User: The target is a DUF6455 family protein from Paracoccaceae, possibly one domain of it: MIGLTRLDRHATLVGRMAETTGIDMADALVTGRLSGPSLRGAVLRCCGCDKAEACQGWLDAQERGRQERQAGAAPATAPDYCRNRDLMARLRP

The starting antibody Fv, numbered sequentially along each chain, is: VH: QVQLQHSGGGLEQPGGSLRISCAASGFSTILYMMSWVRQAPGKGLQWVSTIQALGVGTHYADSVRGRFTVSRDTSKNMVYLQMNSLRVEDTALYYCVKSTENSDFWGQGTLVTVSS VL: DIQMTQSPATLSVSPGETVTLSCRASQSVNSELAWYRHKAGQAPMILVSGASSRASGAPARFSGSGYGTEFTLTITSLQSEDFAVYYCLQGESYPWTFGQGTKVEVK

Predicted structure:
Amino acid sequence: MIGLTRLDRHATLVGRMAETTGIDMADALVTGRLSGPSLRGAVLRCCGCDKAEACQGWLDAQERGRQERQAGAAPATAPDYCRNRDLMARLRP
Amino acid sequence: QVQLQHSGGGLEQPGGSLRISCAASGFSTILYMMSWVRQAPGKGLQWVSTIQALGVGTHYADSVRGRFTVSRDTSKNMVYLQMNSLRVEDTALYYCVKSTENSDFWGQGTLVTVSS
Amino acid sequence: DIQMTQSPATLSVSPGETVTLSCRASQSVNSELAWYRHKAGQAPMILVSGASSRASGAPARFSGSGYGTEFTLTITSLQSEDFAVYYCLQGESYPWTFGQGTKVEVK
């Protein structure tokens, strides 16, 4: 990988968490349910998290489980340690 | 499936301007570092520009700083490279690149030719 | 700016051989070093990231090593698709810089 900054790495984790918990991030931004400052705040909260390794492992497991169970499975709920769990819950359709 | 579709290449005169585009599908560009890399005829790869996730920053090679601008349109899921004050040495195949922690995805490139 | 120097410039080898390519940085890039294979008419393919981590989808015959200023890419049992140009790229500091490339060609 090309040298990812800490912000870029944590933006990717926020995006994967949104996908795993059933959130369309692009739609949220376009419709105004999520502002640019709020998205930046979410990434900064993620940057302050000391559970990134656990988060990556959890996301990997969720993606494997989705592939094995296939269509129709309900989206996961963000782990309790995720500093963005309330944001993810509010953005769910 | 990740796809990067290039557009906007072509022929320009020195001193002219051109905008090249990269349309993404299968992911949201706002969440990834997106880069432009070019290769001039008979030459190696050259990094040109990067727009960081969430628009937190942009970076440029010295040879294009002040002349090129990288940008993103989140609603269209597009990345652009605006090229002003073009020079003959800007002639190259321009690639749009999505970067992740453990992989890259490269578009097929668009050709920009600058000549009198 | 950090200059990346690759050696050799050209390597003539037969299929099935093991080869080692070198990349040197003008100052430390820690482990922020990637290797790419570029075949004419195709987009470049990342082989190794973080100096030694094989990239997703890269064949197992590719391995990287190094830290700081000295890096190598090893290709075991070279295949027909491996006759190409190889680039190293440092991502430690902007501007990111590629090496000038090593061409691996059939003997």

Model: Every structure and binding effect here is computed, a judgement drawn from a predicted interface rather than a measurement.

User: What does heavy-chain Leu54→Asp / light-chain Gly91→Lys do? Leu54, in CDR-H2, rests against target Ala11, Leu39 and Val43, while Gly91, in CDR-L3, grazes target Gly3.

Model: It is predicted to weaken binding, so the starting design remains the reference. No reliable bound structure emerges. A charge in that hydrophobic patch is probably costly, though the lysine could also contribute.

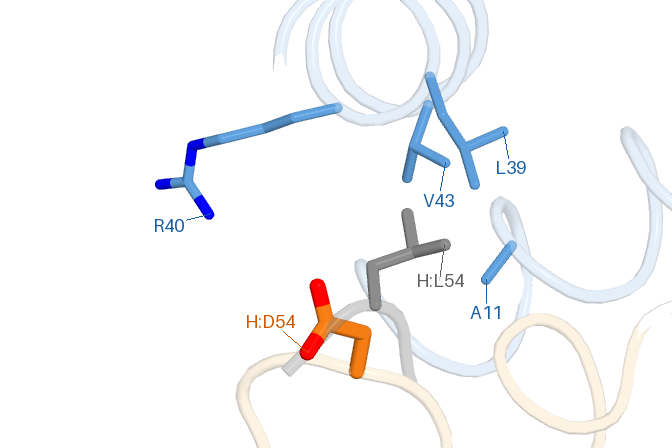
Heavy-chain Leu54→Asp near target Ala11, Leu39 and Val43, with the old side chain gray, the new one orange and target residues blue. Only one of the repeated predictions is pictured each time, with dashes for its possible hydrogen bonds; the description keeps to bonds found in a majority of the models.

User: And heavy-chain Gln52→Leu / light-chain Ala34→Trp? Gln52 hydrogen-bonds to target Asp8, and Ala34 just reaches target Met1.

Model: The modelled interaction gets much weaker, and the antibody's placement becomes uncertain. Leucine's side chain cannot hydrogen-bond to the aspartate, and tryptophan may be too large for alanine's space.

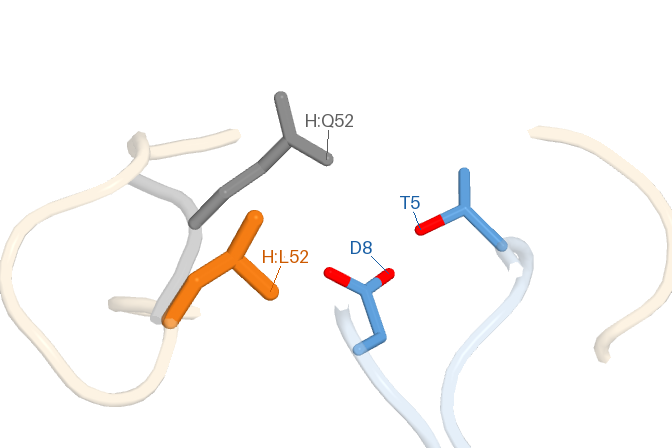
Heavy-chain Gln52→Leu beside target Thr5 and Asp8.

User: What about heavy-chain Leu54→Met / Asp104→Ile? Leu54 covers that hydrophobic patch, and Asp104, in CDR-H3, brushes target Ile2.

Model: Predicted affinity is essentially unchanged, and the reference stays. Met54 keeps leucine's partners and adds target Val14 and Gly15, while Ile104 makes no lasting contact. Heavy-chain Val56 reaches target Val43 and light-chain Tyr94 hydrogen-bonds to target Asp8, but light-chain Trp96 loses target Ile2. The patch seems to accept another flexible, nonpolar side chain.

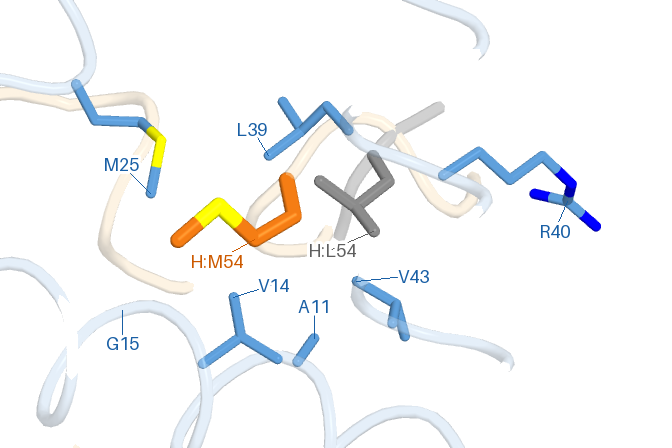
Heavy-chain Leu54→Met among target Ala11, Val14, Gly15, Leu39 and Val43.

User: How does heavy-chain Met33→Glu / Ala53→Thr fare? Met33, in CDR-H1, lies against target Leu4 and Asp8. Ala53, in CDR-H2, touches Asp8 and hydrogen-bonds to it through the backbone.

Model: This is a predicted gain, and it becomes the reference. Thr53 keeps the backbone bond, adds another hydrogen bond to Asp8 and touches target Ala11. Heavy-chain Ser28 now meets target Met25 and Ala26, and heavy-chain Leu31 reaches Ala11. Glu33 still touches Leu4 but puts a like charge near Asp8. Threonine's hydroxyl and methyl offer a plausible explanation, although neither mutation is tested alone.

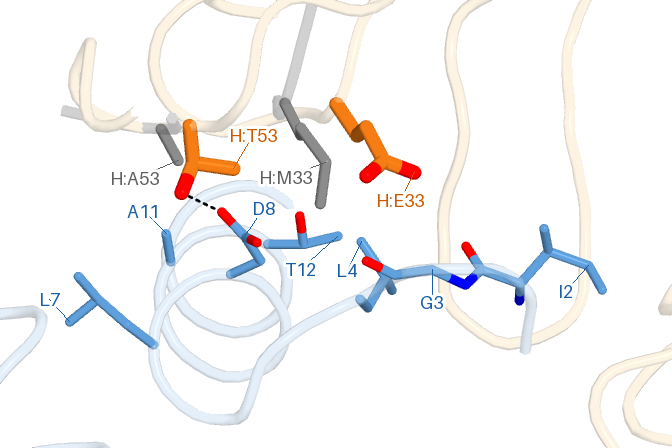
Heavy-chain Met33→Glu / Ala53→Thr around target Leu4, Asp8 and Ala11.

User: From there, what about heavy-chain Leu31→Asp / Glu101→Gly? Leu31 nestles among target Ala11, Gly15, Met25 and Leu39, with backbone hydrogen bonds to Thr12. Glu101, in CDR-H3, touches target Arg9 and bonds backbone to backbone with Met1.

Model: Predicted affinity decreases sharply, with no dependable binding geometry. Aspartate would bury a charge in nonpolar surroundings, while glycine removes a side chain and may loosen the loop.

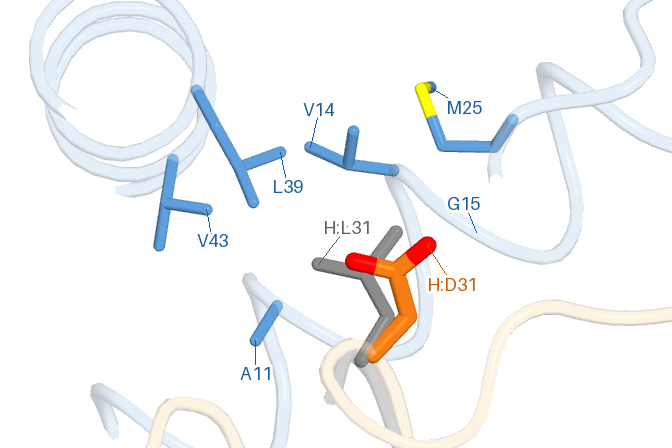
Heavy-chain Leu31→Asp, laid onto the reference's pose, near target Ala11, Gly15, Met25 and Leu39.

User: What happens with heavy-chain Tyr32→Lys / light-chain Trp96→Tyr? Tyr32 lies along target Thr12, Gly15 and Arg16, hydrogen-bonding to Glu19 and the Arg16 backbone. Trp96, in CDR-L3, covers target Ile2 and Gly3.

Model: A large predicted loss follows, and the complex is poorly defined. Lysine could pair with Glu19, but it lacks a flat ring and might repel Arg16. Tyrosine would also offer Ile2 less surface than tryptophan does.

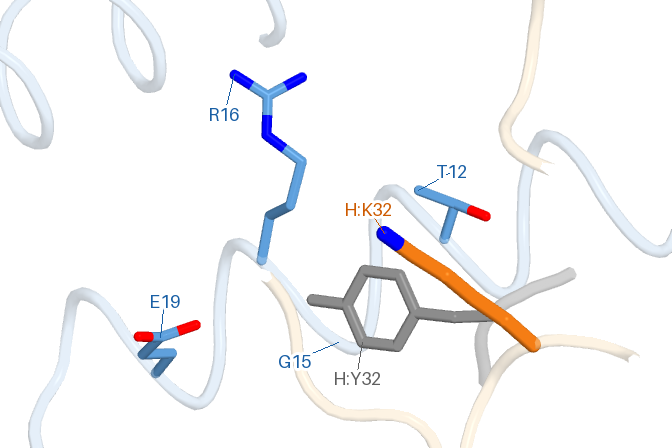
Heavy-chain Tyr32→Lys beside target Thr12, Gly15, Arg16 and Glu19.

User: And heavy-chain Leu31→Trp / Leu54→Tyr? Both leucines touch target Ala11 and Leu39, and Leu54 also meets Leu7 and Val43.

Model: The pair is predicted to impair binding severely. With no trustworthy arrangement to inspect, crowding is only an inference: two rigid rings may not fit the surface the leucines share.

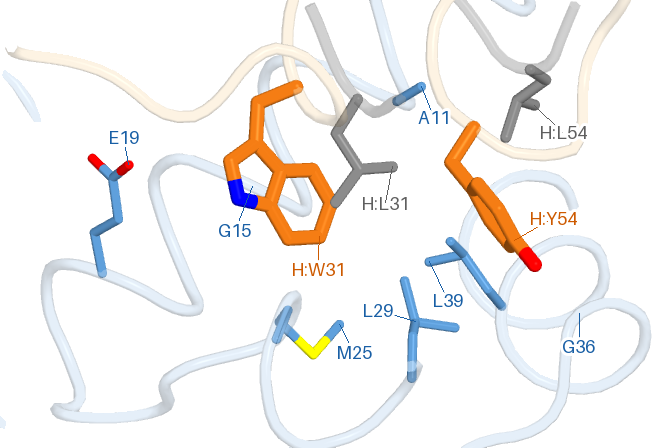
Heavy-chain Leu31→Trp / Leu54→Tyr around target Ala11, Gly15, Met25 and Leu39.

User: What about heavy-chain Thr53→His / Ser99→Gln? Thr53 hydrogen-bonds to target Asp8 and touches Ala11, while Ser99, in CDR-H3, skims target Thr12.

Model: The modelled interaction gets far weaker, leaving the binding mode unresolved. Both replacements are larger and may push the antibody off this helix. Alanine and threonine both fit at heavy-chain 53, suggesting a small space.

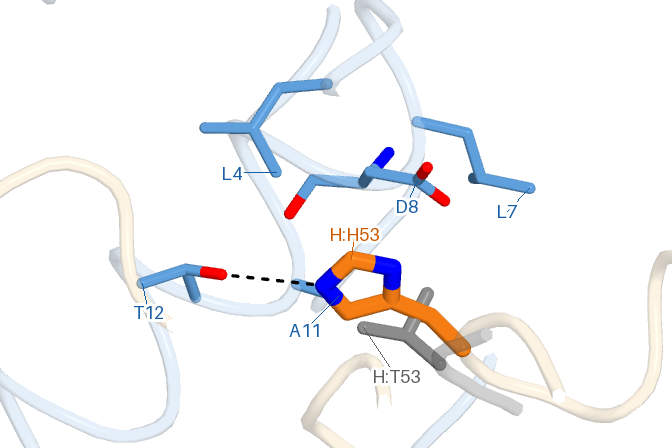
Heavy-chain Thr53→His near target Leu7, Asp8, Ala11 and Thr12.

User: How about heavy-chain Ser28→Leu / Glu101→Val? Ser28, in CDR-H1, sits against target Met25 and Ala26, and Glu101 contacts target Met1 and Arg9.

Model: This gives a steep predicted loss and no convincing complex. Leucine may be too bulky where serine fits, or valine may be a poor substitute beside Arg9. The pair cannot separate these possibilities.

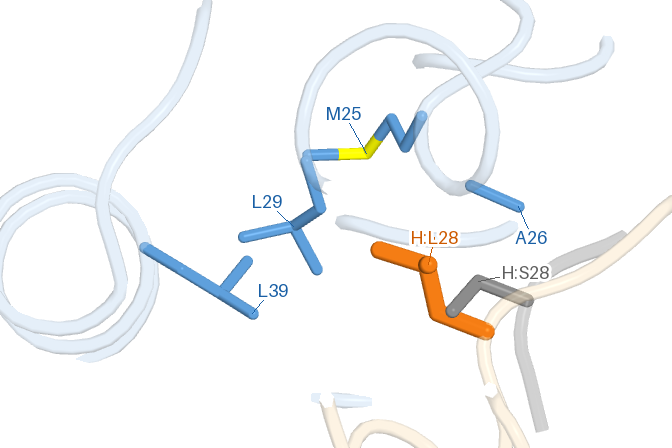
Heavy-chain Ser28→Leu beside target Met25, Ala26 and Leu29.

User: And heavy-chain Ser28→Met / Glu101→Ile, replacing the same contacts with target Met25, Ala26, Met1 and Arg9?

Model: Predicted affinity again decreases greatly, and the antibody finds no settled position. Both sites become larger or more hydrophobic than a polar setting may allow, but which matters remains open.

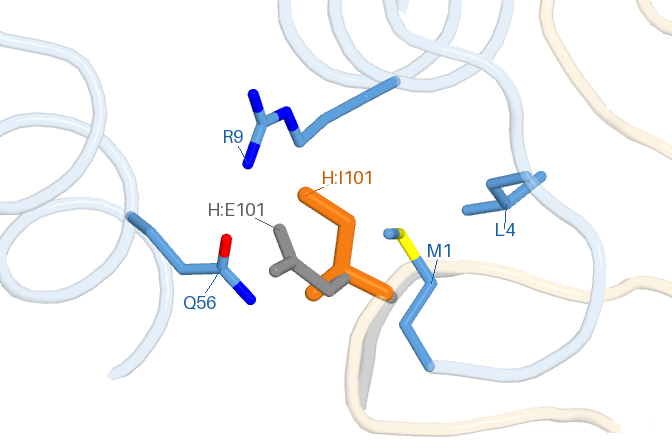
Heavy-chain Glu101→Ile, laid onto the reference's pose, near target Met1, Leu4, Arg9 and Gln56.

User: What does heavy-chain Ser28→Met / light-chain Gly91→Leu do? Ser28 touches target Met25 and Ala26, and Gly91 lightly contacts target Ile2 and Gly3.

Model: It is predicted to weaken binding greatly, with no credible docking. Met28 has now lost with two different partners, which casts suspicion on it. Leu91 could also crowd the target's N-terminal loop. The reference is still heavy-chain Met33→Glu / Ala53→Thr.

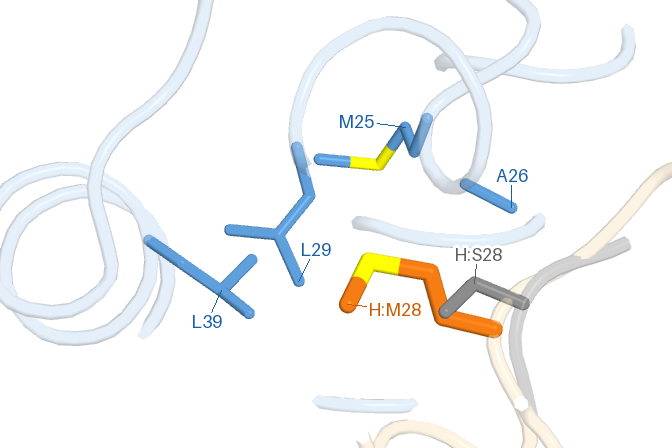
Heavy-chain Ser28→Met near target Met25, Ala26 and Leu29.

User: What about heavy-chain Glu101→Ile / light-chain Glu32→Gln? Glu101 contacts target Met1 and Arg9, while Glu32, in CDR-L1, hydrogen-bonds to the backbone of target Gly3.

Model: The modelled interaction gets stronger, and both mutations join the reference. Ile101 gives up the Met1 bond but fits among target Leu4, Arg9, Thr12, Leu13 and Gln56. Gln32 only brushes Met1 and Gly3, and heavy-chain Thr100 loses target Thr12. Isoleucine probably suits the leucines and the carbon portions of their neighbours, though removing the light-chain charge may help too. Its earlier loss now points more toward heavy-chain Met28.

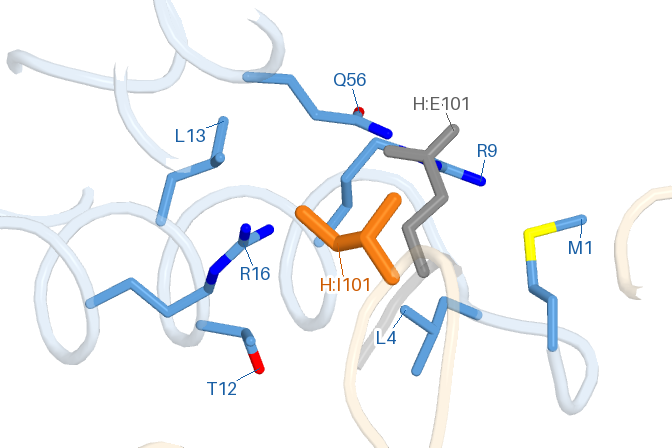
Heavy-chain Glu101→Ile among target Leu4, Arg9, Thr12, Leu13 and Gln56.

User: How does heavy-chain Ser28→Pro / Ile101→Asp compare? Ser28 meets target Met25 and Ala26, and Ile101 occupies the site around target Leu4 and Leu13.

Model: It brings a large predicted loss. Pro28 keeps serine's partners, while Asp101 leaves the leucines for a salt bridge with target Arg16 and a hydrogen bond to Gln56. Heavy-chain Ser99 and Thr100 pick up target Met1, but heavy-chain Tyr32 stops resting on Arg16, and heavy-chain Leu31 trades target Met25 for Val14. The new bonds may not repay the lost nonpolar contact, and proline may distort CDR-H1.

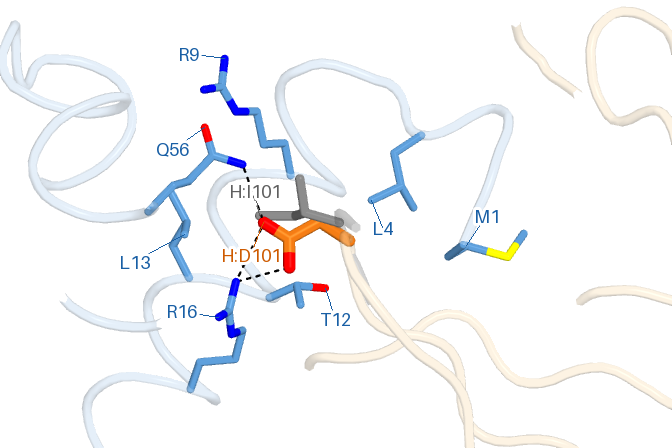
Heavy-chain Ile101→Asp near target Leu4, Leu13, Arg16 and Gln56.

User: And heavy-chain Leu31→Tyr / light-chain Leu89→Pro? Leu31 sits among target Ala11, Gly15, Met25 and Leu39, and Leu89, in CDR-L3, touches target Ile2.

Model: The modelled interaction gets much weaker, and no clear placement results. Tyrosine may overfill the leucine's space, as tryptophan might, while proline could disturb the strand leading into CDR-L3.

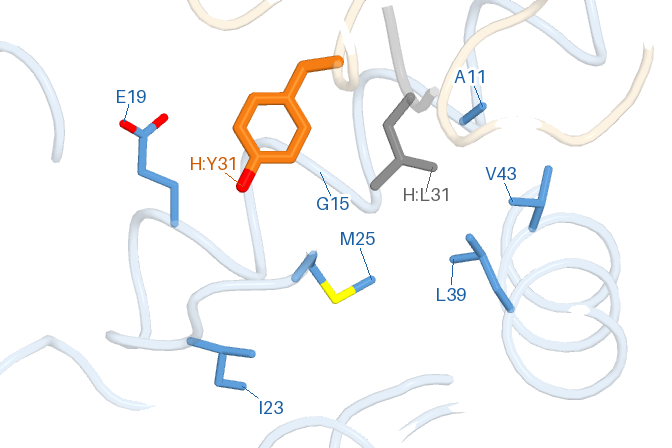
Heavy-chain Leu31→Tyr among target Ala11, Gly15, Met25 and Leu39.

User: What about heavy-chain Ser28→Asn / Ile101→Thr? Ser28 borders target Met25 and Ala26, and Ile101 touches target Leu4, Arg9, Thr12, Leu13 and Gln56.

Model: These are predicted to impair binding heavily, leaving the bound structure in doubt. Threonine offers less nonpolar surface than isoleucine. Yet every replacement of Ser28, polar or not, accompanies a large loss, so that position may need a very small residue.

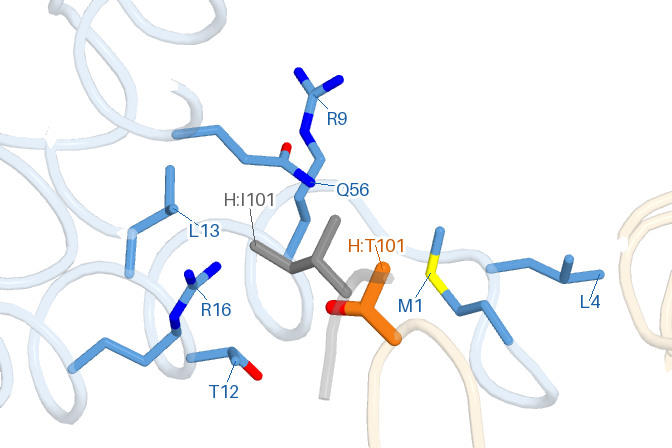
Heavy-chain Ile101→Thr near target Leu4, Arg9, Thr12 and Leu13.

User: And heavy-chain Ile30→Leu / Asn102→Gln? Ile30, in CDR-H1, grazes target Leu29 and Leu39, and Asn102, in CDR-H3, hydrogen-bonds to target Asp60.

Model: Predicted affinity decreases, so the reference stands. Leu30 rests against Leu39 and Gln102 keeps the Asp60 bond, so the contacts do not explain the loss.

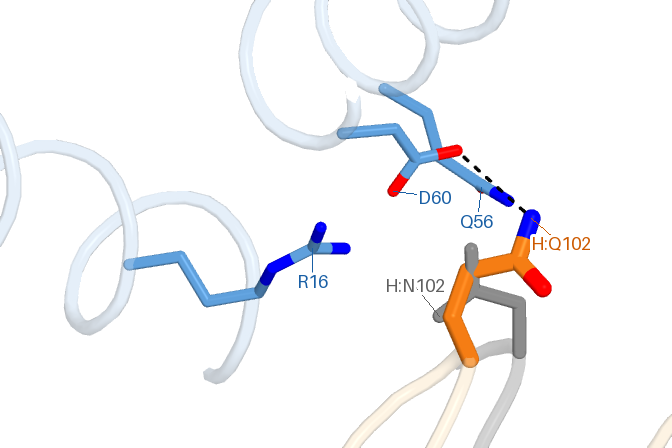
Heavy-chain Asn102→Gln near target Arg16, Gln56 and Asp60.

User: Which design is best overall, and what does this target want?

Model: The best carries heavy-chain Met33→Glu / Ala53→Thr / Glu101→Ile and light-chain Glu32→Gln. It is predicted to bind far better than the start, with a confidently modelled interface.

Its sequence is: VH: QVQLQHSGGGLEQPGGSLRISCAASGFSTILYEMSWVRQAPGKGLQWVSTIQTLGVGTHYADSVRGRFTVSRDTSKNMVYLQMNSLRVEDTALYYCVKSTINSDFWGQGTLVTVSS VL: DIQMTQSPATLSVSPGETVTLSCRASQSVNSQLAWYRHKAGQAPMILVSGASSRASGAPARFSGSGYGTEFTLTITSLQSEDFAVYYCLQGESYPWTFGQGTKVEVK

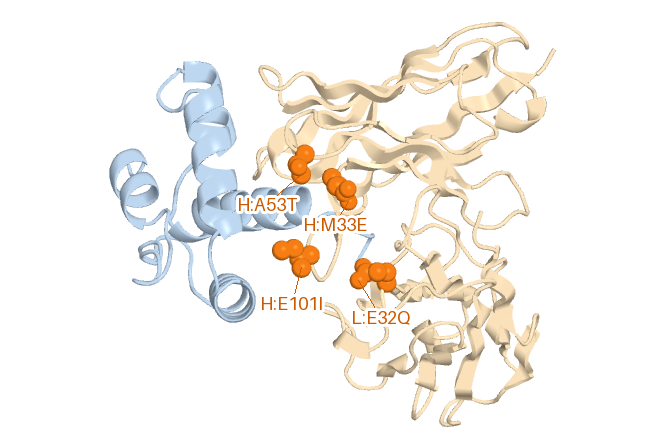
The whole final complex, with the target pale blue, the antibody pale orange and side chains that differ from the start as orange spheres.

The predictions favor medium-sized nonpolar side chains on the target's helices: leucine at heavy-chain 31, leucine or methionine at 54, and isoleucine at 101. Compact polar partners suit target Asp8, as heavy-chain Gln52 and Thr53 illustrate. Heavy-chain Tyr32 supplies a ring and hydrogen bonds around target Arg16 and Glu19, and heavy-chain Asn102 pairs with target Asp60. Light-chain Leu89 and Trp96 provide nonpolar cover for target Ile2, while light-chain Gly91 bonds to the backbone of target Gly3.

They disfavor aspartate or large rings at heavy-chain 31 and 54, short polar residues at 101, and added bulk at heavy-chain 28 and 53 or light-chain 91. Because the mutations come in pairs, each single-position preference remains an inference.